# Tuning a nanobody against an RGS domain-containing protein

The target was an RGS domain-containing protein from Aphidomorpha, the aphids and their relatives, and the sequence used may cover just one domain.

Target sequence: MSSCVPCGDPCSSVSKDDLDRWTNSLKHVLANQTATKMFEVYLQACKLDSAEILELWKMCDGLLRYVHHKKIENETSRIKNDYIAIVECAGEVEGLTEHQLRRLEETKTSGPKKILARVEKLRQTAYELMQHDYGLFRKKLLKDHKIAKK

The site was an almost entirely helical surface, with acidic and basic side chains interspersed among nonpolar ones. The binder was a 124-residue nanobody, numbered sequentially along its chain rather than by an antibody scheme.

Starting nanobody: QVQLVESGGGLVQAGDSLRVSCAGSGFTNSINFAGWFRQAPGKEREFVASIMFSGFTYYADSVRGRFTISRDNAESMMYLQMNSLKPEDTAVYYCAASLNIYAILFYEDSYDYWGQGTQVTVSS

Predicted structure:
């Protein structure tokens, strides 16, 4: 119960610029490590399905960033191994259809370019699936900021 | 700062079970994921298992079905239950943790904090 309302000192210390940015879009939340962690804690405390979807998003984003940063797009075995783990995570979250899961499974035997394109699409799907719960988080941030100003 | 201390290693026979533990001082809700790596003599350190903040778990193929990772966030503890141990599981086992939201749990350069290791020896 009380864990569904926590936004104590971090929320009260959030700058107006950060508050405006994080309540504007989920994209701004996910681009900031502090905001992402606040969102994650909120999702867990409220036992929302997006907690697991956020893990999927993080795995997808992490692989895409790692491949770009380390310039390993030619390392097929590594990309395939990471992809297998992403597909396992996708199979355990709520919100993906059996058709989407089947496409992920079929792509396991594809080359790295197709795998990475599939991961990009999956990252976007996870982002979209979290929009409702982000809306709840956004309202919580605005409510707590208003109360803290009183 | 996070400090990690492993315990529970030892000498066992093939087929036995053993549980290793990792105590984390300074653990907070900041931890993104934590896990276990192992290093056998003359080999590179390899991924064993990890657990994400949400509780989602991952395992190396060589241990899947035999090892179970778990975490007690309230007590800042992580565990690796190792069943059906084999001589090839002989290694120093390290616990590790990452605060970086954007890191990948399979790669050891994604882990910011490491324990000193605990020896597990499995005799035939």
């Amino acid at each position: 119960m009380s864990s569904c309302v926590p936004c104590g000192d971090p929320c009260s210390s959030v700058s107006k610029d950060d508050l405006d940015r994080w309540t504007n879009s989920l994209k701004h939340v996910l681009a900031n490590q502090t905001a992402t962690k606040m969102f994650e804690v909120y999702l867990q405390a409220c036992k929302l399905d997006s907690a697991e979807i956020l893990e999927l998003w993080k795995m997808c984003d992490g692989l895409l960033r790692y491949v770009h940063h380390k310039k390993i797009e030619n390392e097929t075995s590594r990309i395939k191994n990471d992809y297998i783990a992403i597909v396992e995570c996708a199979g355990e979250v709520e919100g993906l259809t059996e058709h989407q899961l089947r496409r992920l499974e079929e792509t396991k035997t594809s080359g790295p370019k197709k795998i990475l394109a599939r991961v990009e699409k999956l990252r976007q799907t996870a982002y979209e699936l979290m929009q409702h719960d982000y809306g709840l988080f956004r309202k919580k941030l605005l409510k707590d900021h208003k109360i803290a100003k009183k | 700062q996070v400090q990690l201390v492993e315990s529970g290693g030892g000498l066992v026979q093939a087929g036995d079970s053993l549980r290793v533990s990792c105590a984390g001082s300074g653990f907070t809700n900041s931890i993104n994921f934590a896990g276990w790596f192992r290093q056998a003599p003359g080999k590179e350190r390899e991924f064993v298992a990890s657990i994400m903040f949400s509780g989602f778990t991952y395992y190396a193929d060589s241990v899947r079905g035999r090892f179970t990772i778990s975490r007690d966030n309230a007590e800042s503890m992580m565990y690796l239950q190792m069943n059906s141990l084999k001589p090839e599981d002989t290694a120093v086992y390290y616990c590790a943790a990452s605060l970086n939201i954007y890191a990948i749990l399979f790669y050891e350069d994604s882990y910011d904090y490491w324990g000193q290791g605990t020896q597990v020896t499995v005799s035939s």

Every structure and binding effect here was computed, and none was measured. In each round, a script made a few swaps in the current lead, meaning the best design so far.

## Round 1: M52Y and D109Y

In the starting nanobody, M52 in CDR2 lay against target E55 and M59, while D109 in CDR3 formed a salt bridge with target K70. Replacing both with tyrosine was predicted to impair binding severely.

The variant had no reliable docking position. Tyrosine cannot keep the salt bridge, and a rigid ring may have crowded the space around position 52.

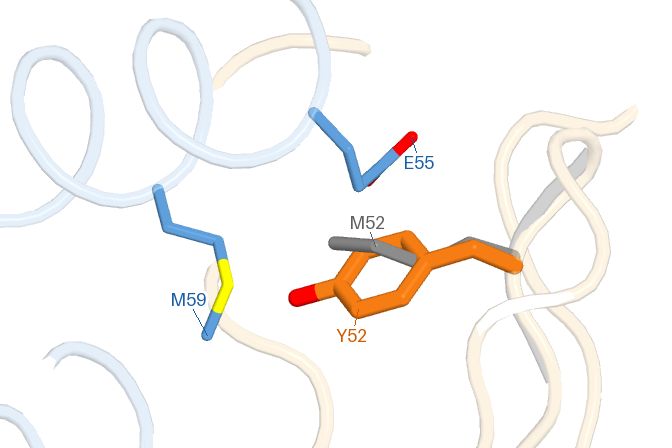
M52Y beside target E55 and M59, with the old side chain in gray, the new one in orange and target residues in blue. Dashes in these pictures mark polar contacts in a single prediction; the discussion ignores those that don't recur across predictions.

## Round 2: S54D, Y102S and Y107D

S54 in CDR2 touched target E55. In CDR3, Y102 hydrogen-bonded to the backbone of target L30 and N32 and leaned on R65, while Y107 contacted target Y66, R78 and D82, hydrogen-bonding to the last. The triple swap was far inferior by the score.

No dependable complex emerged. The swaps removed large aromatic surfaces and put negative charges where target E55 and D82 could repel them, and either change could have hurt.

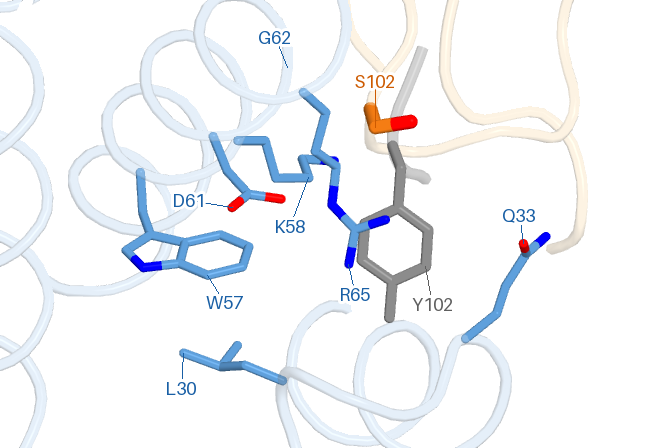
Y102S, with the variant overlaid on the earlier design's pose, near target L30, Q33, D61 and R65.

## Round 3: I31T and I104S

I31 in CDR1 made a backbone hydrogen bond to target K37, and I104 in CDR3 rested on target G62, L63 and Y66. Making both smaller and more polar was predicted to improve binding greatly, and this variant became the current lead.

T31 kept the backbone bond, and S104 still touched target G62 and Y66. Binder Y102 gained packing against target L30, while binder D109 gained a hydrogen bond and packing with target Y66. Less bulk at 104 may have let CDR3 settle closer, although I31T could also have contributed.

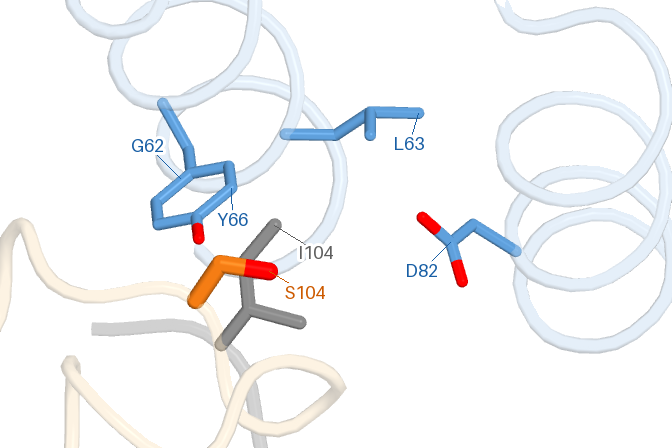
I104S beside target G62, L63, Y66 and D82.

## Round 4: N32S, Y58F and Y102R

Binder N32 in CDR1 hydrogen-bonded to target K58, and binder Y58 in CDR2 sat on target M59 and A85. Y102 now bonded to the target backbone from L30 through Q33. By the score, this combination was inferior to the current lead.

S32 only grazed the target, while F58 kept the old packing. R102 formed a salt bridge with target D61, but gave up the backbone bonds and sat near the like charge of target R65. The new ion pair apparently did not make up for the lost hydrogen bonds.

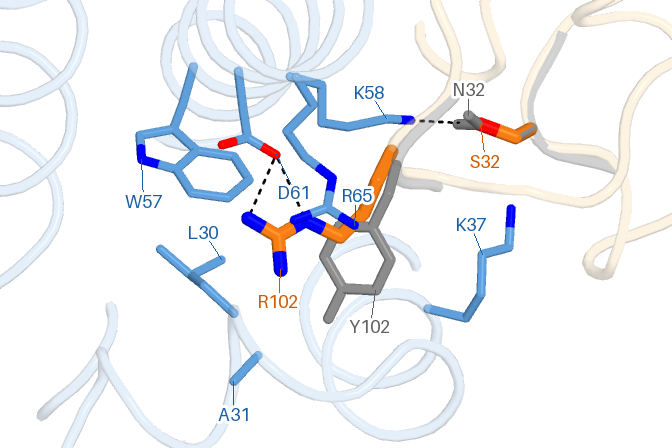
Y102R and N32S among target residues including L30, K37, K58, D61 and R65.

## Round 5: Y102L and F106Y

Besides its backbone bonds, Y102 packed against target L30, Q33 and R65. Its CDR3 neighbor F106 covered target M59, D82 and A85. Swapping the pair was predicted to impair binding heavily.

The variant could not be placed with confidence. Leucine has neither tyrosine's flat ring nor its hydroxyl, which offered a likely explanation, but the added hydroxyl at 106 may have fitted poorly too.

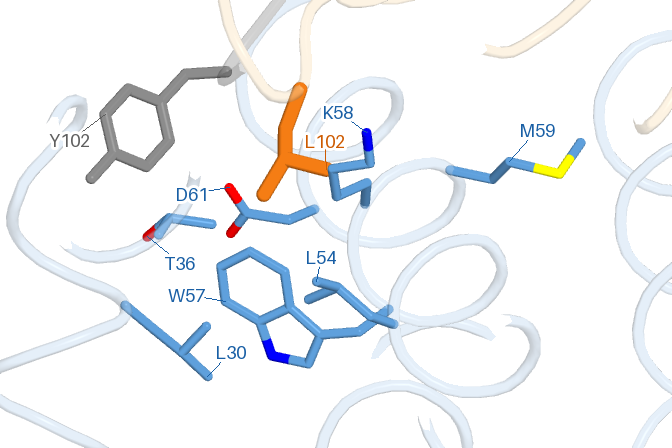
Y102L, with the variant superimposed on the earlier design's pose, near target L30, T36, W57 and D61.

## Round 6: S30E, L99E and N100T

S30 in CDR1 brushed target K37. In CDR3, L99 made a backbone hydrogen bond to target Q33, which N100 touched only lightly. The result was far inferior by the score.

E30 found no stable partner, while E99 and T100 behaved like their predecessors. However, binder Y102 lost its packing on target L30 and its bonds to the backbone of target A31 and N32. The swaps may have acted indirectly, by changing the shape of the loops.

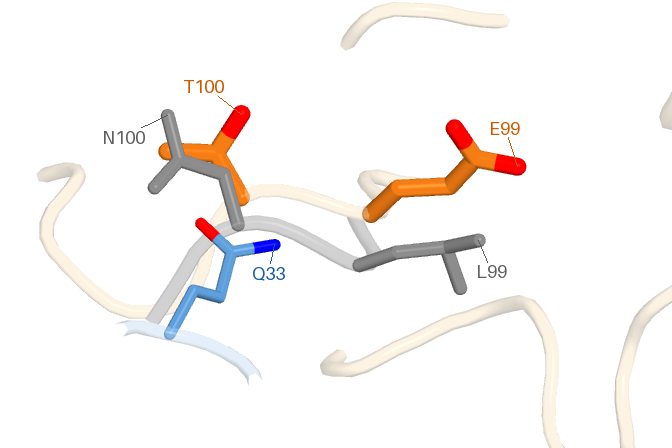
L99E and N100T beside target Q33.

## Round 7: S54V, L99E and L105I

S54 lay against target E55, L99 had its backbone bond to target Q33, and L105 in CDR3 skimmed target M59. Together these swaps were predicted to improve binding, and all three passed into the current lead.

V54 packed against target A51 and E55 and added a backbone hydrogen bond to E55. E99 kept the existing bond, and I105 had no persistent contact. Valine's extra nonpolar surface was the most visible gain, though it was not tested alone. L99E was evidently tolerable in this combination.

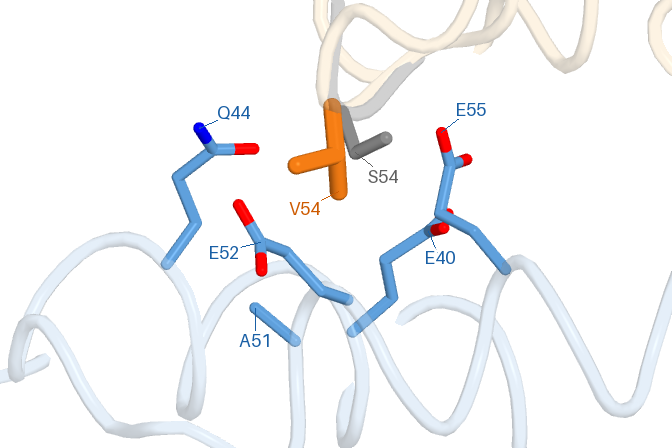
S54V near target E40, Q44, A51, E52 and E55.

## Round 8: T31V, F56L and D109I

T31 bonded through its backbone to target K37, and F56 in CDR2 spread across target E52, E55, C89 and E92. D109 engaged both Y66 and K70 on the target. The score ranked this variant as far inferior.

No trustworthy pose was found. Isoleucine cannot reproduce aspartate's hydrogen bond or salt bridge, and leucine offers less surface than phenylalanine, so several losses may have added up.

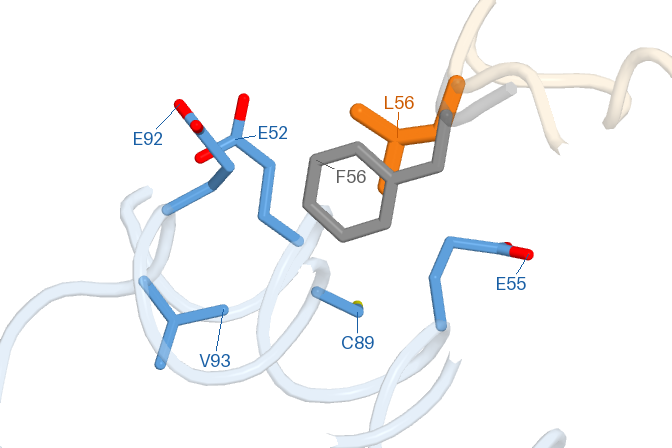
F56L beside target E52, E55, C89, E92 and V93.

## Round 9: F56I and Y58F

F56 covered the patch around target E52 and C89, while Y58 rested on target A85. This pair of swaps was predicted to impair binding.

I56 held on to target E52 and C89 but no longer reached E55 or E92. F58 touched more of the target, namely M59, A85 and C89, yet that seemingly did not offset the loss of the broad ring at 56 or the hydroxyl at 58.

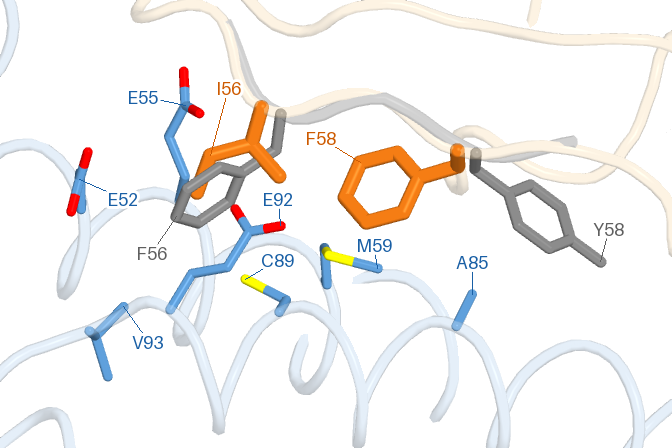
F56I and Y58F near target E52, E55, M59, A85, C89 and E92.

## Round 10: Y102K and A103G

Y102 was tucked against the target's L30 to Q33 segment and R65, and the adjacent A103 just reached target G62. The variant proved far inferior by the score.

Its position on the target was uncertain. Lysine removed the ring and could have been repelled by target R65, while glycine may have loosened CDR3.

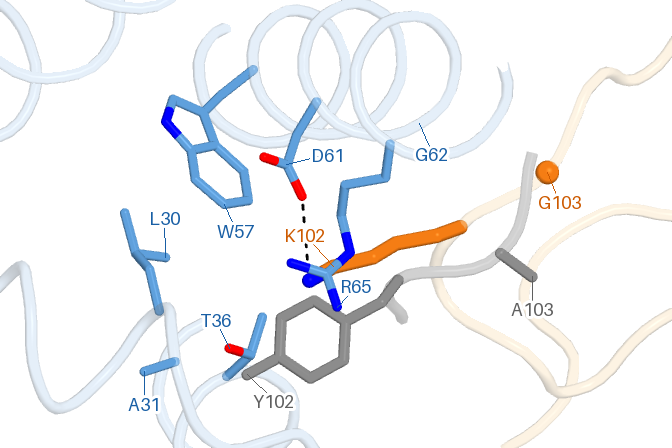
Y102K and A103G near target L30, A31, D61, G62 and R65.

## Round 11: S30N and N100R

Both original residues were at the fringe of the interface, S30 by target K37 and N100 by target Q33. Changing them was predicted to impair binding substantially.

The new side chains remained marginal. Binder I101 lost its backbone bond to target Q33, and binder Y102 lost its bonds to the backbone of target A31 and Q33, picking up target T36 and W57 instead. As in round 6, changing positions 30 and 100 together seemed to unsettle Y102.

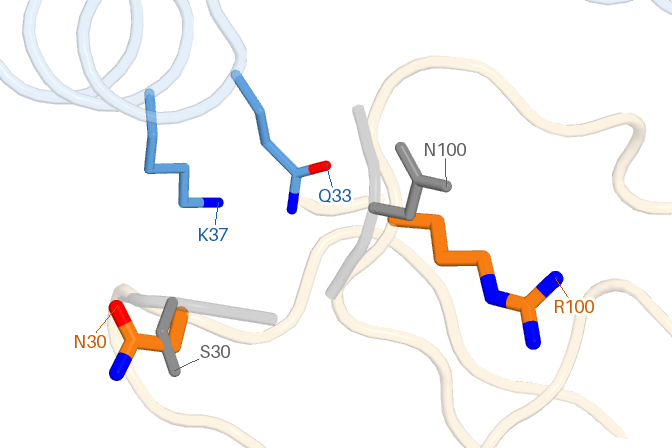
N100R and S30N beside target Q33 and K37.

## Round 12: M52S and I101V

M52 packed against target E55, K58 and M59. I101 in CDR3 lay on target Q33 and T36, with a backbone bond to Q33. The variant with both side chains shortened was superior by the score and became the current lead.

S52 hydrogen-bonded to target E55, and V101 kept the old contacts while adding target K37. Binder Y58 also gained a hydrogen bond to target E55, leaving A85, and binder I105 reached target M59. Removing the methionine plausibly made room for hydroxyls around the glutamate, though the valine's share could not be separated.

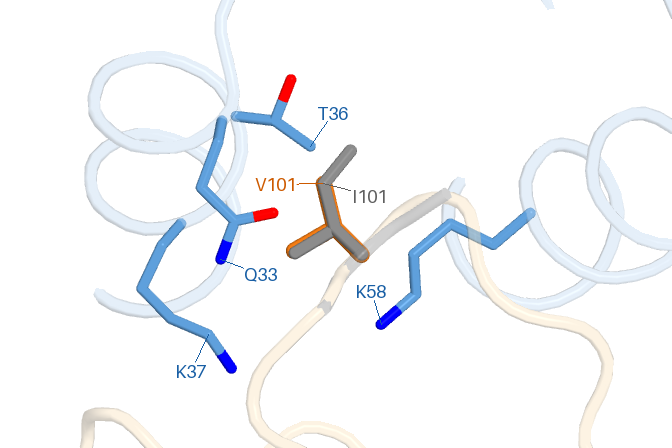
I101V beside target Q33, T36, K37 and K58.

## Round 13: F53A and Y58F

F53 in CDR2 lay across target E40, V41 and Q44, while Y58 bonded to target E55 and touched M59. A large impairment of binding was predicted for these swaps.

A53 made only glancing contact, and F58, unable to donate the hydrogen bond, packed on target M59, A85 and C89. The nanobody shifted, losing backbone bonds to target K37 and Q33. The ring at 53, the hydroxyl at 58 or both probably helped hold it in place.

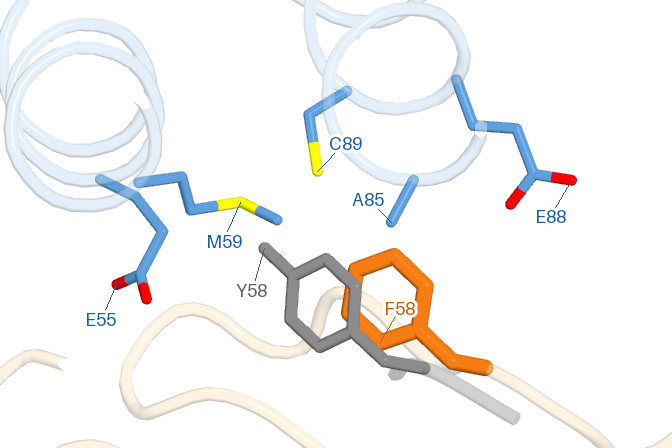
Y58F near target E55, M59, A85, E88 and C89.

## Round 14: F56I and Y58F

The swaps of round 9 returned in a different setting: F56 covered the same patch, but Y58 now hydrogen-bonded to target E55. This time the variant was far inferior by the score.

I56 touched only target E52 and E55, and F58 sat on target M59 and A85. The pose moved, breaking the bond from binder S52 to target E55 and the backbone bonds from binder E99 and V101 to target Q33. The steeper penalty suggested that Y58's hydroxyl mattered more once it had a partner.

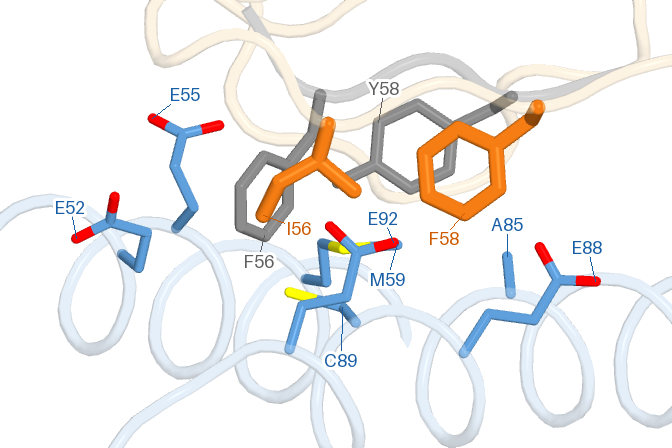
F56I and Y58F among target residues including E52, E55, M59, A85 and C89.

## Round 15: T31I, Y58S and F106N

T31 held its backbone bond to target K37, Y58 engaged target E55 and M59, and F106 lay over target M59, D82 and A85. These swaps were predicted to impair binding by a wide margin.

I31 kept the backbone bond, but S58 hardly reached the target, and N106 traded its packing for a hydrogen bond to target D82. Binder Y102 also lost some packing. Small polar groups apparently could not replace the reach and surface of the rings.

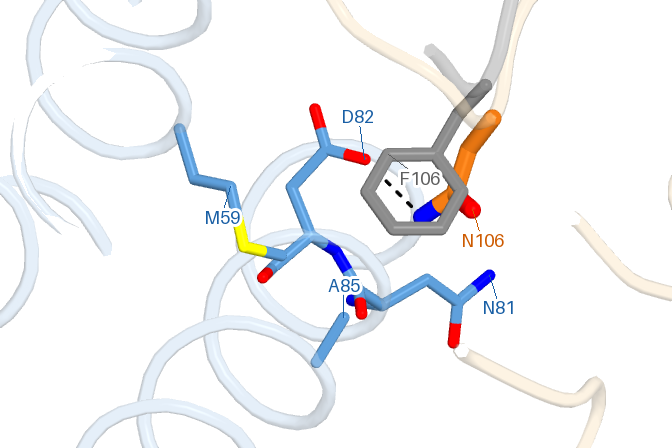
F106N beside target M59, N81, D82 and A85.

## Round 16: T57A and A103G

T57 in CDR2 had no lasting contact with the target, and A103 made only faint contact with target G62. By the score, trimming both gave a far inferior design.

Neither new residue made substantial contact, and binder V101 lost its bond to target Q33 and its packing on T36. Direct contacts did not explain so large a drop, though altered loop shape or flexibility might.

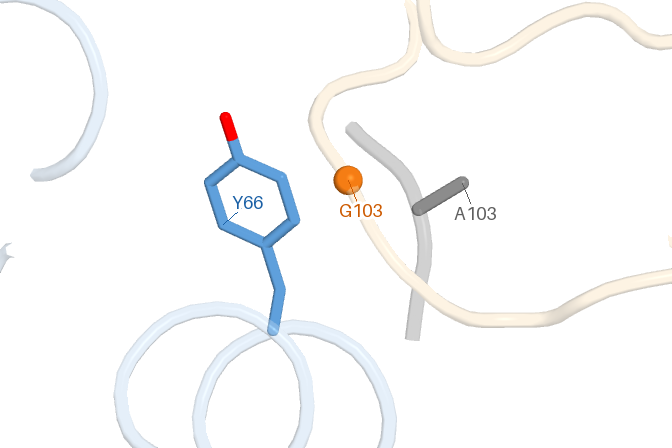
A103G near target Y66, with the old binder overlaid on the new pose.

## The final design

The lead from round 12 was the best overall, carrying I31T, M52S, S54V, L99E, I101V, I104S and L105I. It was far superior to the start by the score, and its interface was predicted with confidence.

Final nanobody: QVQLVESGGGLVQAGDSLRVSCAGSGFTNSTNFAGWFRQAPGKEREFVASISFVGFTYYADSVRGRFTISRDNAESMMYLQMNSLKPEDTAVYYCAASENVYASIFYEDSYDYWGQGTQVTVSS

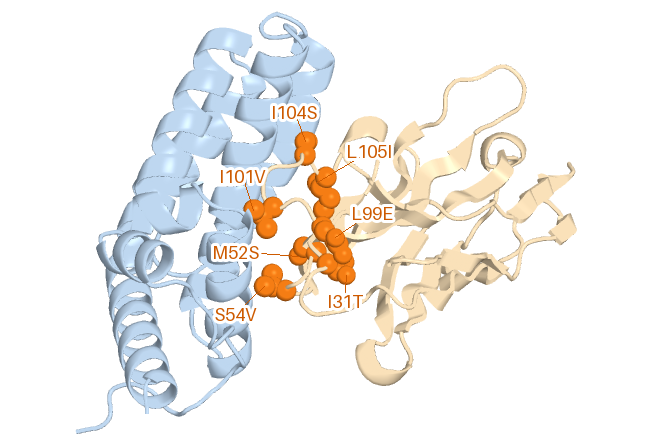
The final complex, with the target in pale blue, the binder in pale orange and side chains that differ from the start as orange spheres.

## What this target wants from a binder

The predictions favored aromatic residues across the interface. These were binder Y102 against the target's L30 to Q33 backbone, F53 over target V41, F56 over target C89, F106 over target M59 and A85, and Y107 against target Y66 and D82. Every variant that replaced one fared worse, though always with other swaps present.

They also favored well-placed polar groups: hydroxyls at binder 52 and 58 for target E55, and aspartate at 109 for target Y66 and K70. Compact side chains suited binder 31, 54, 101 and 104. The final model also retained backbone bonds to target Q33 and K37, the bond from binder N32 to target K58, and a salt bridge from framework R64 to target E88.

The predictions argued against trading rings for small or charged side chains, or removing the hydroxyl at binder 58. Binder positions 30, 57, 100 and 103 also called for caution, since variants that changed them fared much worse even though those residues made little contact with the target.